A tryptophan in a helix of the PhnA protein from Myxococcia lies at the heart of the site that this nanobody is modelled against. Whether each change helps or hurts binding is a computed prediction, as is every structure, and none has been checked by experiment.

Target: MAKGKDKHNAYQNALQLLGKDLARRAKSKCELSGTPGTLRIFDLEGFGTEPSLDHTLMVCPEVAAHLEHKGLKGAALHYLETAVWSELPVIRRAAVRILEAVDEPWAREAIDNAKMMDANTAEDDEVY

Starting nanobody: EVQLVESGGGLVQAGGSLRLSCVASGITISDRTLAWYRQPPGNERDWVATIRGELLYYADSVKGRFTVSRDNAKNTLYLQMNSLEPEDTATYYCWDYANNIWGQGTLVTVSS

Predicted structure:
Amino acid sequence: MAKGKDKHNAYQNALQLLGKDLARRAKSKCELSGTPGTLRIFDLEGFGTEPSLDHTLMVCPEVAAHLEHKGLKGAALHYLETAVWSELPVIRRAAVRILEAVDEPWAREAIDNAKMMDANTAEDDEVY
Amino acid sequence: EVQLVESGGGLVQAGGSLRLSCVASGITISDRTLAWYRQPPGNERDWVATIRGELLYYADSVKGRFTVSRDNAKNTLYLQMNSLEPEDTATYYCWDYANNIWGQGTLVTVSS
């Protein structure tokens, strides 16, 4: 049986193998905020699930913190109200994760818009 | 350079109608995801309507009263607002998803 350290290293290697495809998809911009700059891979499922383009994305450090429910200051979160219109289900899912921690009327409306997009995209594209 | 310019705002009595225009430059608006948002005085920005290709989405508060459309020949997005209510008073903005660009807004005031 692999030790926990070895399992963590294998997980990190699997994430790195996705990196070329993720970078190509992200086009050098945070996939939630559109901010250019330093990006890292964020896995919405986390350790214990096989990494996949369907639940990983490239994000800037600030958005990565938002995905961990840190630094949730109202003015810094306005990118979320438009991110829910992304054609990519993984981006809409990531936006909803942050919005669920905001608890304001505009955030609830944004979540509903993501749900409407999910319904329409699922009919046209069975990518999950 | 991509720009969106809203116009058509003004003062209108409750029950009246108004059509807003959003003229785009630097992009062609056909088949794009575009939206209208509004910010009431002293309040946060609210979503109004989105057009994505041929799909139309409306906030519950405006369904049946507002219609979004585009005119590709004029490179213009429209918001037709009917049966206006004082609660519709806001600065209205158009937005382009692909470039994440906002217009400067046009003020609509609905009086009782």
């Amino acid at each position: 049986m692999a030790k926990g350290k070895d399992k963590h290293n294998a997980y990190q290697n699997a994430l790195q193998l996705l990196g070329k495809d993720l970078a190509r998809r992200a086009k050098s911009k945070c996939e939630l905020s559109g901010t250019p700059g330093t990006l890292r891979i964020f896995d919405l499922e986390g350790f214990g699930t096989e990494p996949s383009l369907d639940h990983t994305l490239m994000v800037c450090p600030e958005v990565a913190a938002h995905l961990e429910h840190k630094g949730l200051k109202g003015a810094a979160l306005h990118y979320l109200e438009t991110a829910v219109w992304s054609e990519l289900p993984v981006i809409r899912r990531a936006a909803v994760r942050i919005l669920e921690a905001v608890d304001e009327p505009w955030a609830r409306e944004a979540i509903d818009n993501a749900k409407m997009m999910d319904a329409n995209t699922a009919e046209d594209d069975e990518v999950y | 350079e991509v720009q969106l310019v809203e116009s058509g705002g003004g003062l209108v009595q409750a029950g009246g109608s108004l059509r807003l225009s959003c003229v785009a430059s630097g992009i062609t608006i056909s088949d794009r995801t575009l939206a209208w948002y509004r910010q009431p005085p002293g309040n946060e920005r609210d979503w109004v309507a989105t057009i994505r290709g041929e799909l139309l989405y409306y906030a519950d508060s405006v369904k049946g009263r507002f219609t979004v459309s585009r005119d590709n020949a004029k490179n213009t997005l429209y918001l037709q607002m009917n049966s206006l209510e004082p609660e519709d008073t806001a600065t209205y903005y158009c937005w382009d998803y692909a470039n994440n660009i906002w217009g400067q807004g046009t003020l609509v005031t609905v009086s009782s």

Residues are numbered sequentially along each chain, without an antibody numbering scheme. That tryptophan is target W85, initially surrounded by binder Y37, W47, T50, Y57, W95 and Y97. Each mutant is compared with the reference, the best design so far, which stays unless replaced.

## Lysine at 52

Q: What does R52→K do in the binder's CDR2?

A: Predicted binding is essentially unchanged. Lysine keeps the positive charge, the salt bridge to target E87 and the contact with target M117.

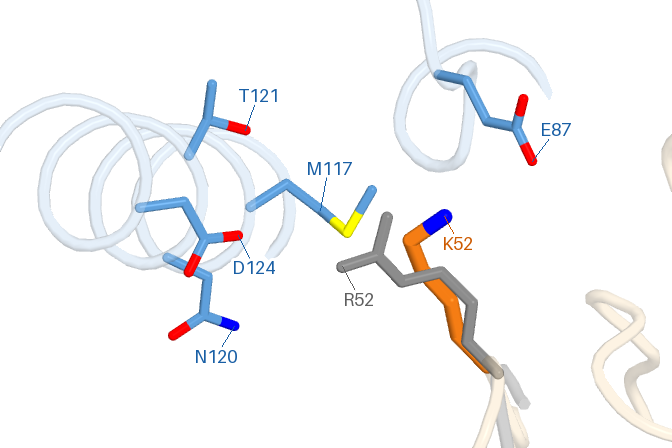
R52→K near target E87 and M117, with the old side chain gray, the new one orange and target residues blue. These views use one predicted model apiece and draw its polar contacts as dashes; the discussion ignores those that don't recur across predictions.

## Tyrosine at 95

Q: How does W95→Y fare in CDR3?

A: It is disfavored by the calculation. Tryptophan rests against target T82 and W85, whereas the mutant cannot be placed reliably. A polar hydroxyl may suit this spot poorly.

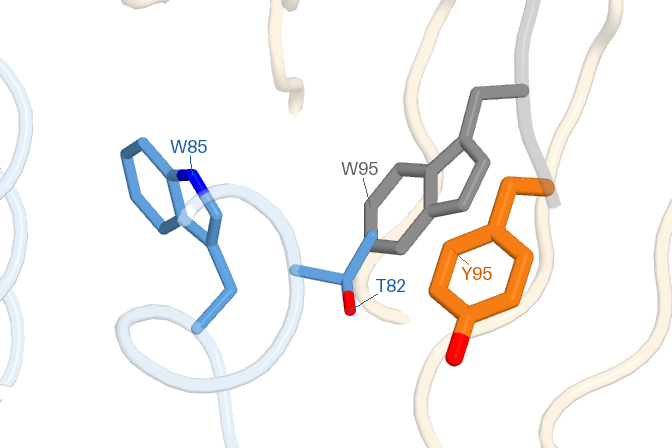
W95→Y beside target T82 and W85.

## Proline at 57, aspartate at 100

Q: What follows from Y57→P in CDR2 with N100→D in CDR3?

A: Predicted binding is reduced, and the binding geometry becomes uncertain. Y57 lies against target W85 and M116 and hydrogen-bonds to N120, while binder N100 only grazes target T82. Losing the aromatic ring is a plausible cause, but the changes are not tested separately.

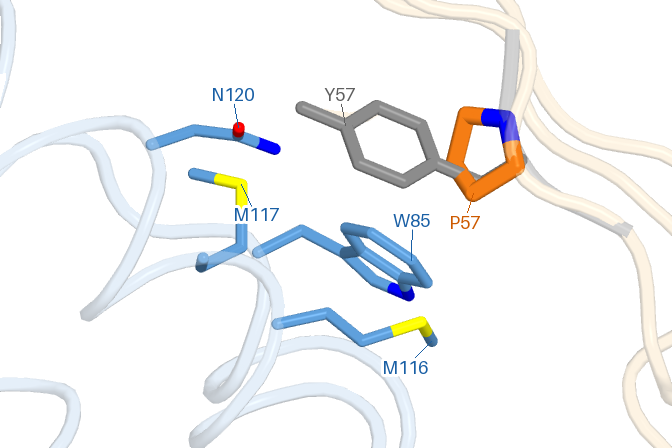
Y57→P laid onto the earlier pose, near target W85, M116 and N120.

## Threonine at 56, phenylalanine at 57

Q: What about L56→T with Y57→F, both in CDR2?

A: This mutant is expected to be a stronger binder and becomes the reference. Phenylalanine gives up the hydrogen bond to target N120 but keeps W85 and M116 and adds M117, a greasy patch suited to a nonpolar ring. Binder R52 loses its salt bridge to target E87. Position 56 makes no lasting contact either way, though it may share the credit.

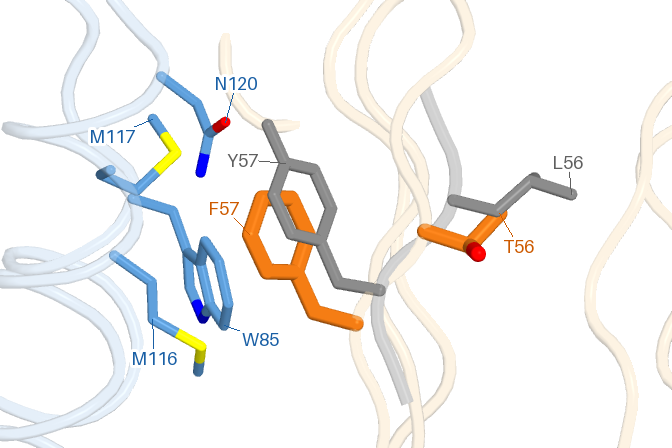
Y57→F and L56→T, with target W85, M116, M117 and N120.

## Glutamate at 95

Q: What is the effect of W95→E?

A: Predicted binding is sharply reduced, with no dependable model of the complex. A charged carboxylate is probably a poor substitute for the ring covering target T82 and W85.

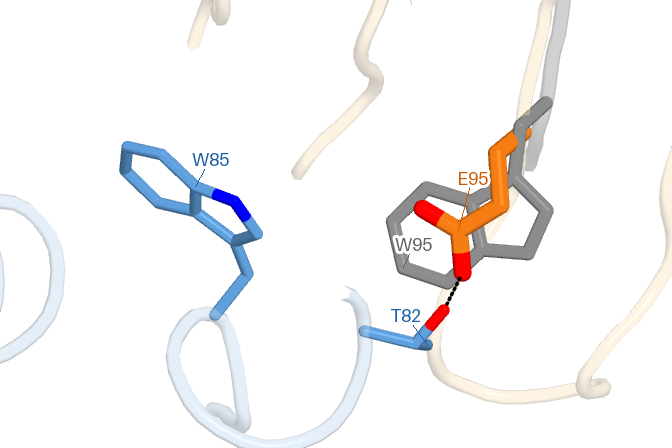
W95→E beside target T82 and W85.

## Valine at 59, arginine at 97

Q: How do A59→V in CDR2 and Y97→R in CDR3 fare together?

A: The calculation shows no clear preference, although the binder sits differently. Position 59 trades a faint touch on target E109 for contact with D112. Y97 lies along target W85, S86 and E87, hydrogen-bonding to the latter two, whereas arginine meets A122 and bonds to the backbone of N120.

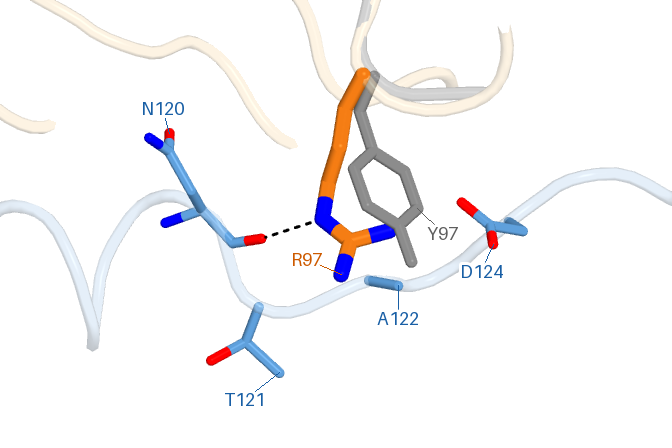
Y97→R near target N120 and A122, with the old binder laid onto the new pose.

## Leucine at 57

Q: What happens with F57→L?

A: A much weaker binder is expected, and no trustworthy pose emerges. Leucine is also hydrophobic, so the patch of target W85, M116 and M117 seems to need a broad, flat ring.

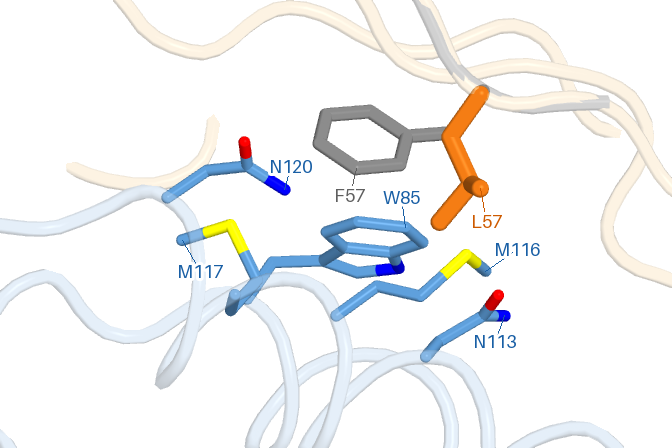
F57→L laid onto the earlier pose, near target W85, M116 and M117.

## Glycine at 59

Q: What does A59→G do?

A: It leaves predicted binding about where it was. Both residues merely brush target E109, so the methyl group appears dispensable.

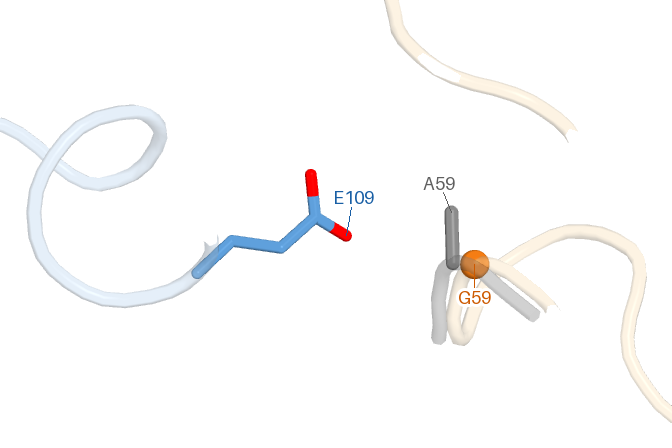
A59→G near target E109.

## Lysine at 55

Q: How does L55→K in CDR2 compare?

A: Predicted binding is improved, making this the new reference. Lysine touches target N120 as leucine does, but its neighbors gain: binder R52 recovers its salt bridge to E87 and hydrogen-bonds to N120, which binder F57 now also contacts. A positive charge may suit this acidic region, although lysine forms no salt bridge itself.

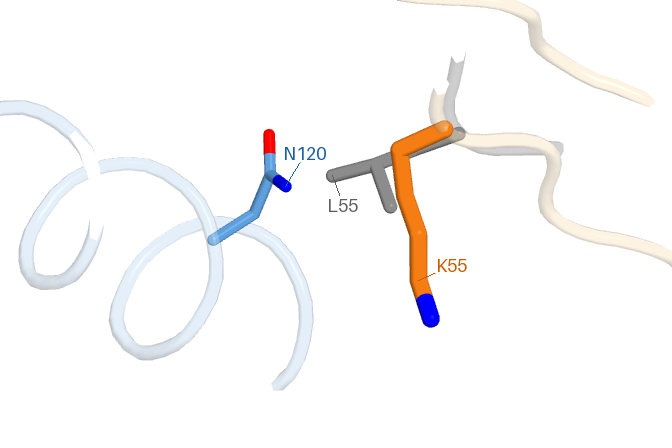
L55→K beside target N120.

## Isoleucine at 33, aspartate at 99

Q: What comes of T33→I in CDR1 with N99→D in CDR3?

A: The pair is strongly disfavored by the calculation, which settles on no clear pose. Binder T33 hydrogen-bonds to target E87, which an isoleucine side chain cannot do. Binder N99 has no persistent contact, but this mutant cannot apportion blame.

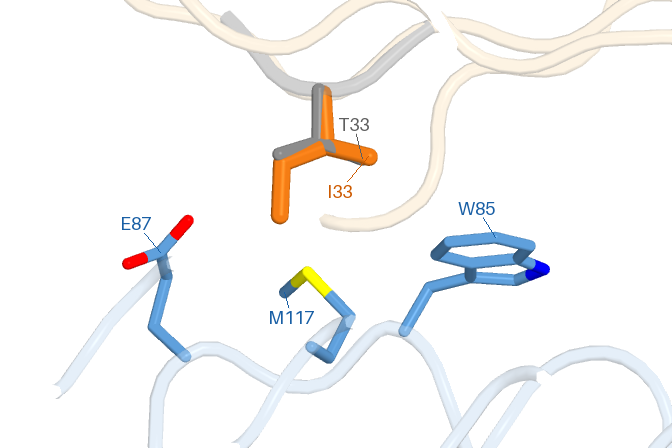
T33→I laid onto the earlier pose, near target W85, E87 and M117.

## Phenylalanine at 95

Q: What is the result of W95→F?

A: It is favored by the calculation and carried forward. The smaller ring keeps target T82 but loses W85, and binder Y97 shifts from target S86 to T82. The backbone of binder W47 gains a hydrogen bond to target E81, though binder D46 now nears that like charge. Phenylalanine differs from the disfavored tyrosine only by a hydroxyl, suggesting a preference for nonpolar side chains.

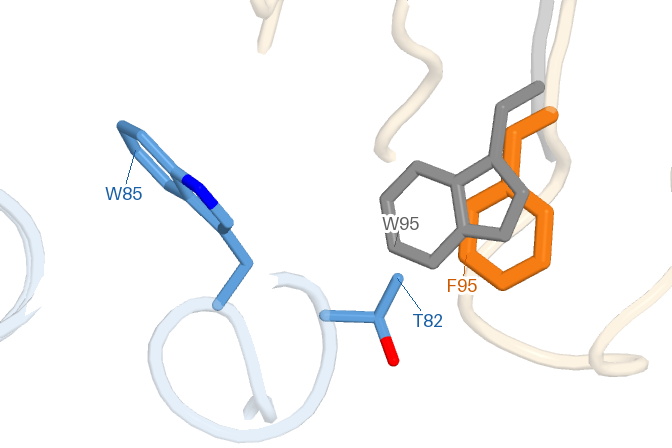
W95→F beside target T82 and W85.

## Isoleucine at 95, phenylalanine at 97

Q: How do F95→I and Y97→F work together?

A: Predicted binding barely moves. Isoleucine hardly reaches target T82, while F97 keeps tyrosine's contacts with T82 and W85. Binder Y37 loses T82, and both the W47 hydrogen bond and the D46 repulsion at target E81 disappear, perhaps offsetting each other.

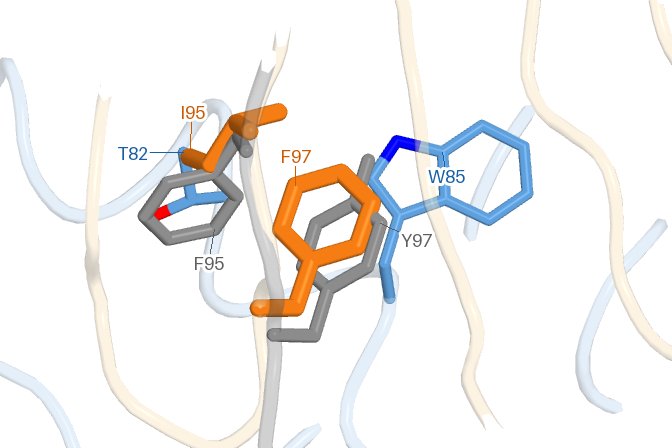
F95→I and Y97→F, with target T82 and W85.

## Alanine at 52

Q: What does R52→A do?

A: Predicted binding is greatly reduced, and the mutant has no convincing placement. Arginine here forms salt bridges with target E87 and D124, hydrogen-bonds to N120 and lies along M117 and T121. Alanine has neither the charge nor the reach.

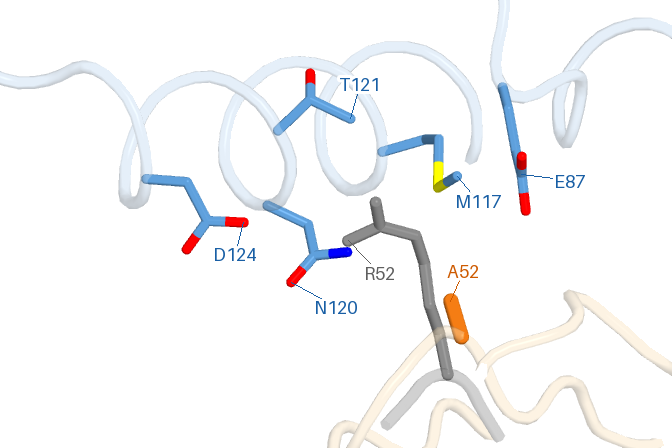
R52→A near target E87, M117, N120, T121 and D124.

## Isoleucine at 33

Q: What about T33→I alone?

A: The calculation strongly disfavors it and yields no reliable complex. This change needs no help from N99→D to do harm, probably because it removes the hydroxyl that bonds to target E87.

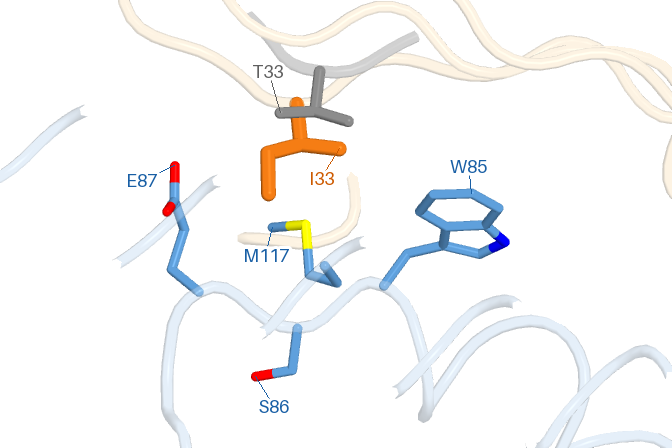
T33→I near target W85, S86 and E87.

## Aspartate at 32

Q: How does R32→D in CDR1 fare?

A: The mutant is expected to be a far weaker binder, with an unresolved pose. R32 has no stable target contact, so contacts do not explain this. Reversing a charge near an acidic surface, or disturbing the loop that carries binder T33, might.

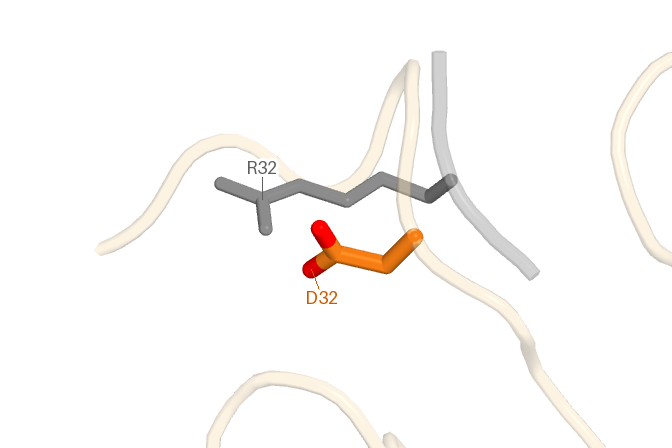
R32→D, with no target residue close enough to draw.

## Glutamine at 100

Q: What is the effect of N100→Q?

A: Predicted binding is effectively unchanged. Asparagine skims target S33 and G34, and glutamine skims S33 and T82. Binder Y37 and E44 gain contacts with target E81 and A75, respectively, without evident benefit.

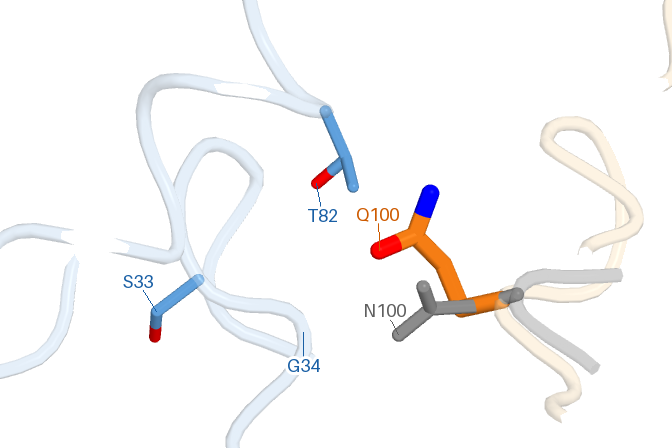
N100→Q near target S33, G34 and T82.

## Tryptophan at 95, glutamine at 97

Q: What follows from F95→W with Y97→Q?

A: Predicted binding is improved, and the reference takes both changes. Tryptophan again spans target T82 and W85, while glutamine keeps W85 and releases T82. Since tryptophan trails phenylalanine when binder Y97 is present, the slimmer glutamine may give it room.

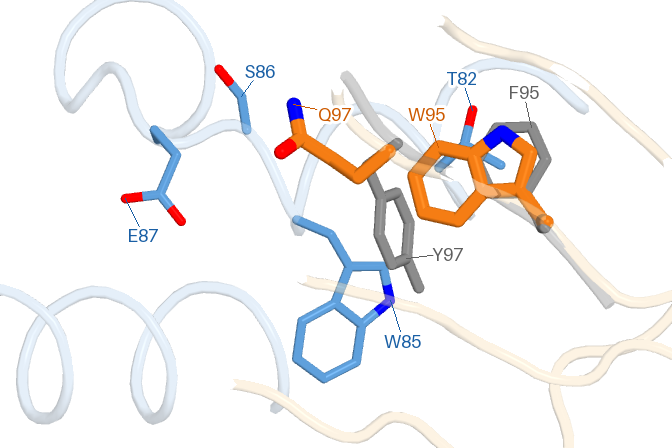
F95→W and Y97→Q, with target T82, W85, S86 and E87.

## Lysine at 52, tyrosine at 57

Q: How does R52→K fare alongside F57→Y?

A: Predicted binding falls steeply, and the pose is uncertain. Lysine is neutral in the starting design, but R52 now engages target E87, D124 and N120, a network lysine may not span. Tyrosine also adds a hydroxyl where F57 meets target W85, M116 and N120. Either change could be responsible.

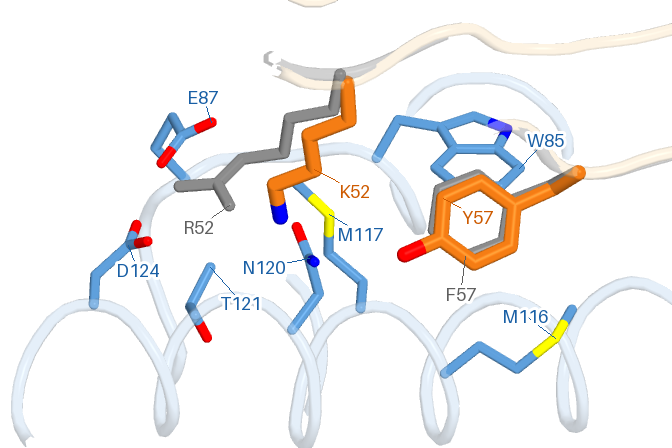
R52→K and F57→Y laid onto the earlier pose, near target W85, E87, M116, N120 and D124.

## Phenylalanine at 52, tyrosine at 97

Q: What happens with R52→F and Q97→Y?

A: This pair is heavily disfavored by the calculation. Phenylalanine contacts target M117 and T121 but forfeits the salt bridges to E87 and D124. Tyrosine hydrogen-bonds to target S86 and the E87 backbone, and binder K55 bonds to N120, while binder W47 and D46 lose their interactions with E81. The missing salt bridges are the likeliest cause, though both changes may contribute.

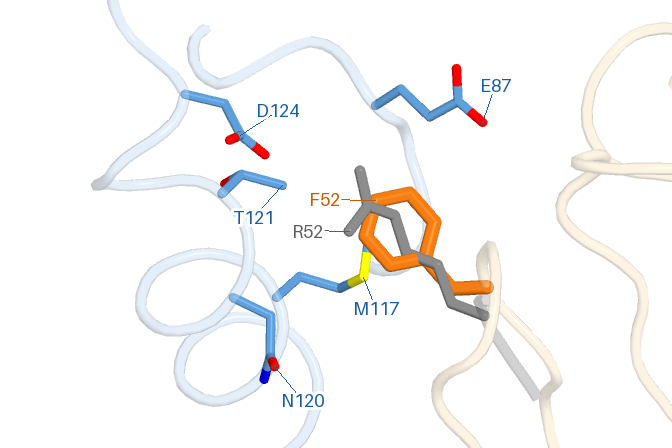
R52→F near target E87, M117, T121 and D124.

## What the target wants

The best design carries L55→K, L56→T, Y57→F and Y97→Q, with W95 restored. It is expected to be a much stronger binder than the start, and its interface is modelled with confidence.

Final nanobody: EVQLVESGGGLVQAGGSLRLSCVASGITISDRTLAWYRQPPGNERDWVATIRGEKTFYADSVKGRFTVSRDNAKNTLYLQMNSLEPEDTATYYCWDQANNIWGQGTLVTVSS

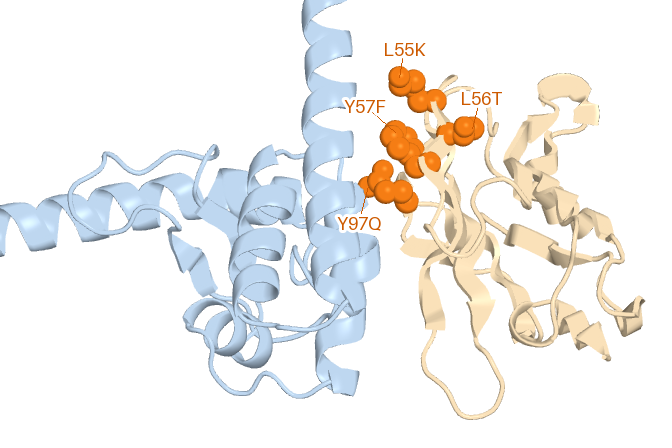
The final complex, with the target pale blue, the binder pale orange and side chains that differ from the start as orange spheres.

The predictions favor largely nonpolar rings around target W85 and T82: phenylalanine at binder 57, and at 95 either tryptophan paired with Q97 or phenylalanine paired with Y97. Binder Y37, W47, T50 and W102 complete this surface but remain untested. Toward target E87, N120 and D124, they favor polar and positive side chains: the hydroxyl of T33, the long, charged R52 and lysine at 55. Positions 59 and 100 tolerate the modest changes tried.

The calculations argue against tyrosine or glutamate at 95, leucine at 57, isoleucine at 33, an uncharged residue at 52 and aspartate at 32, even though R32 makes no lasting contact with the target.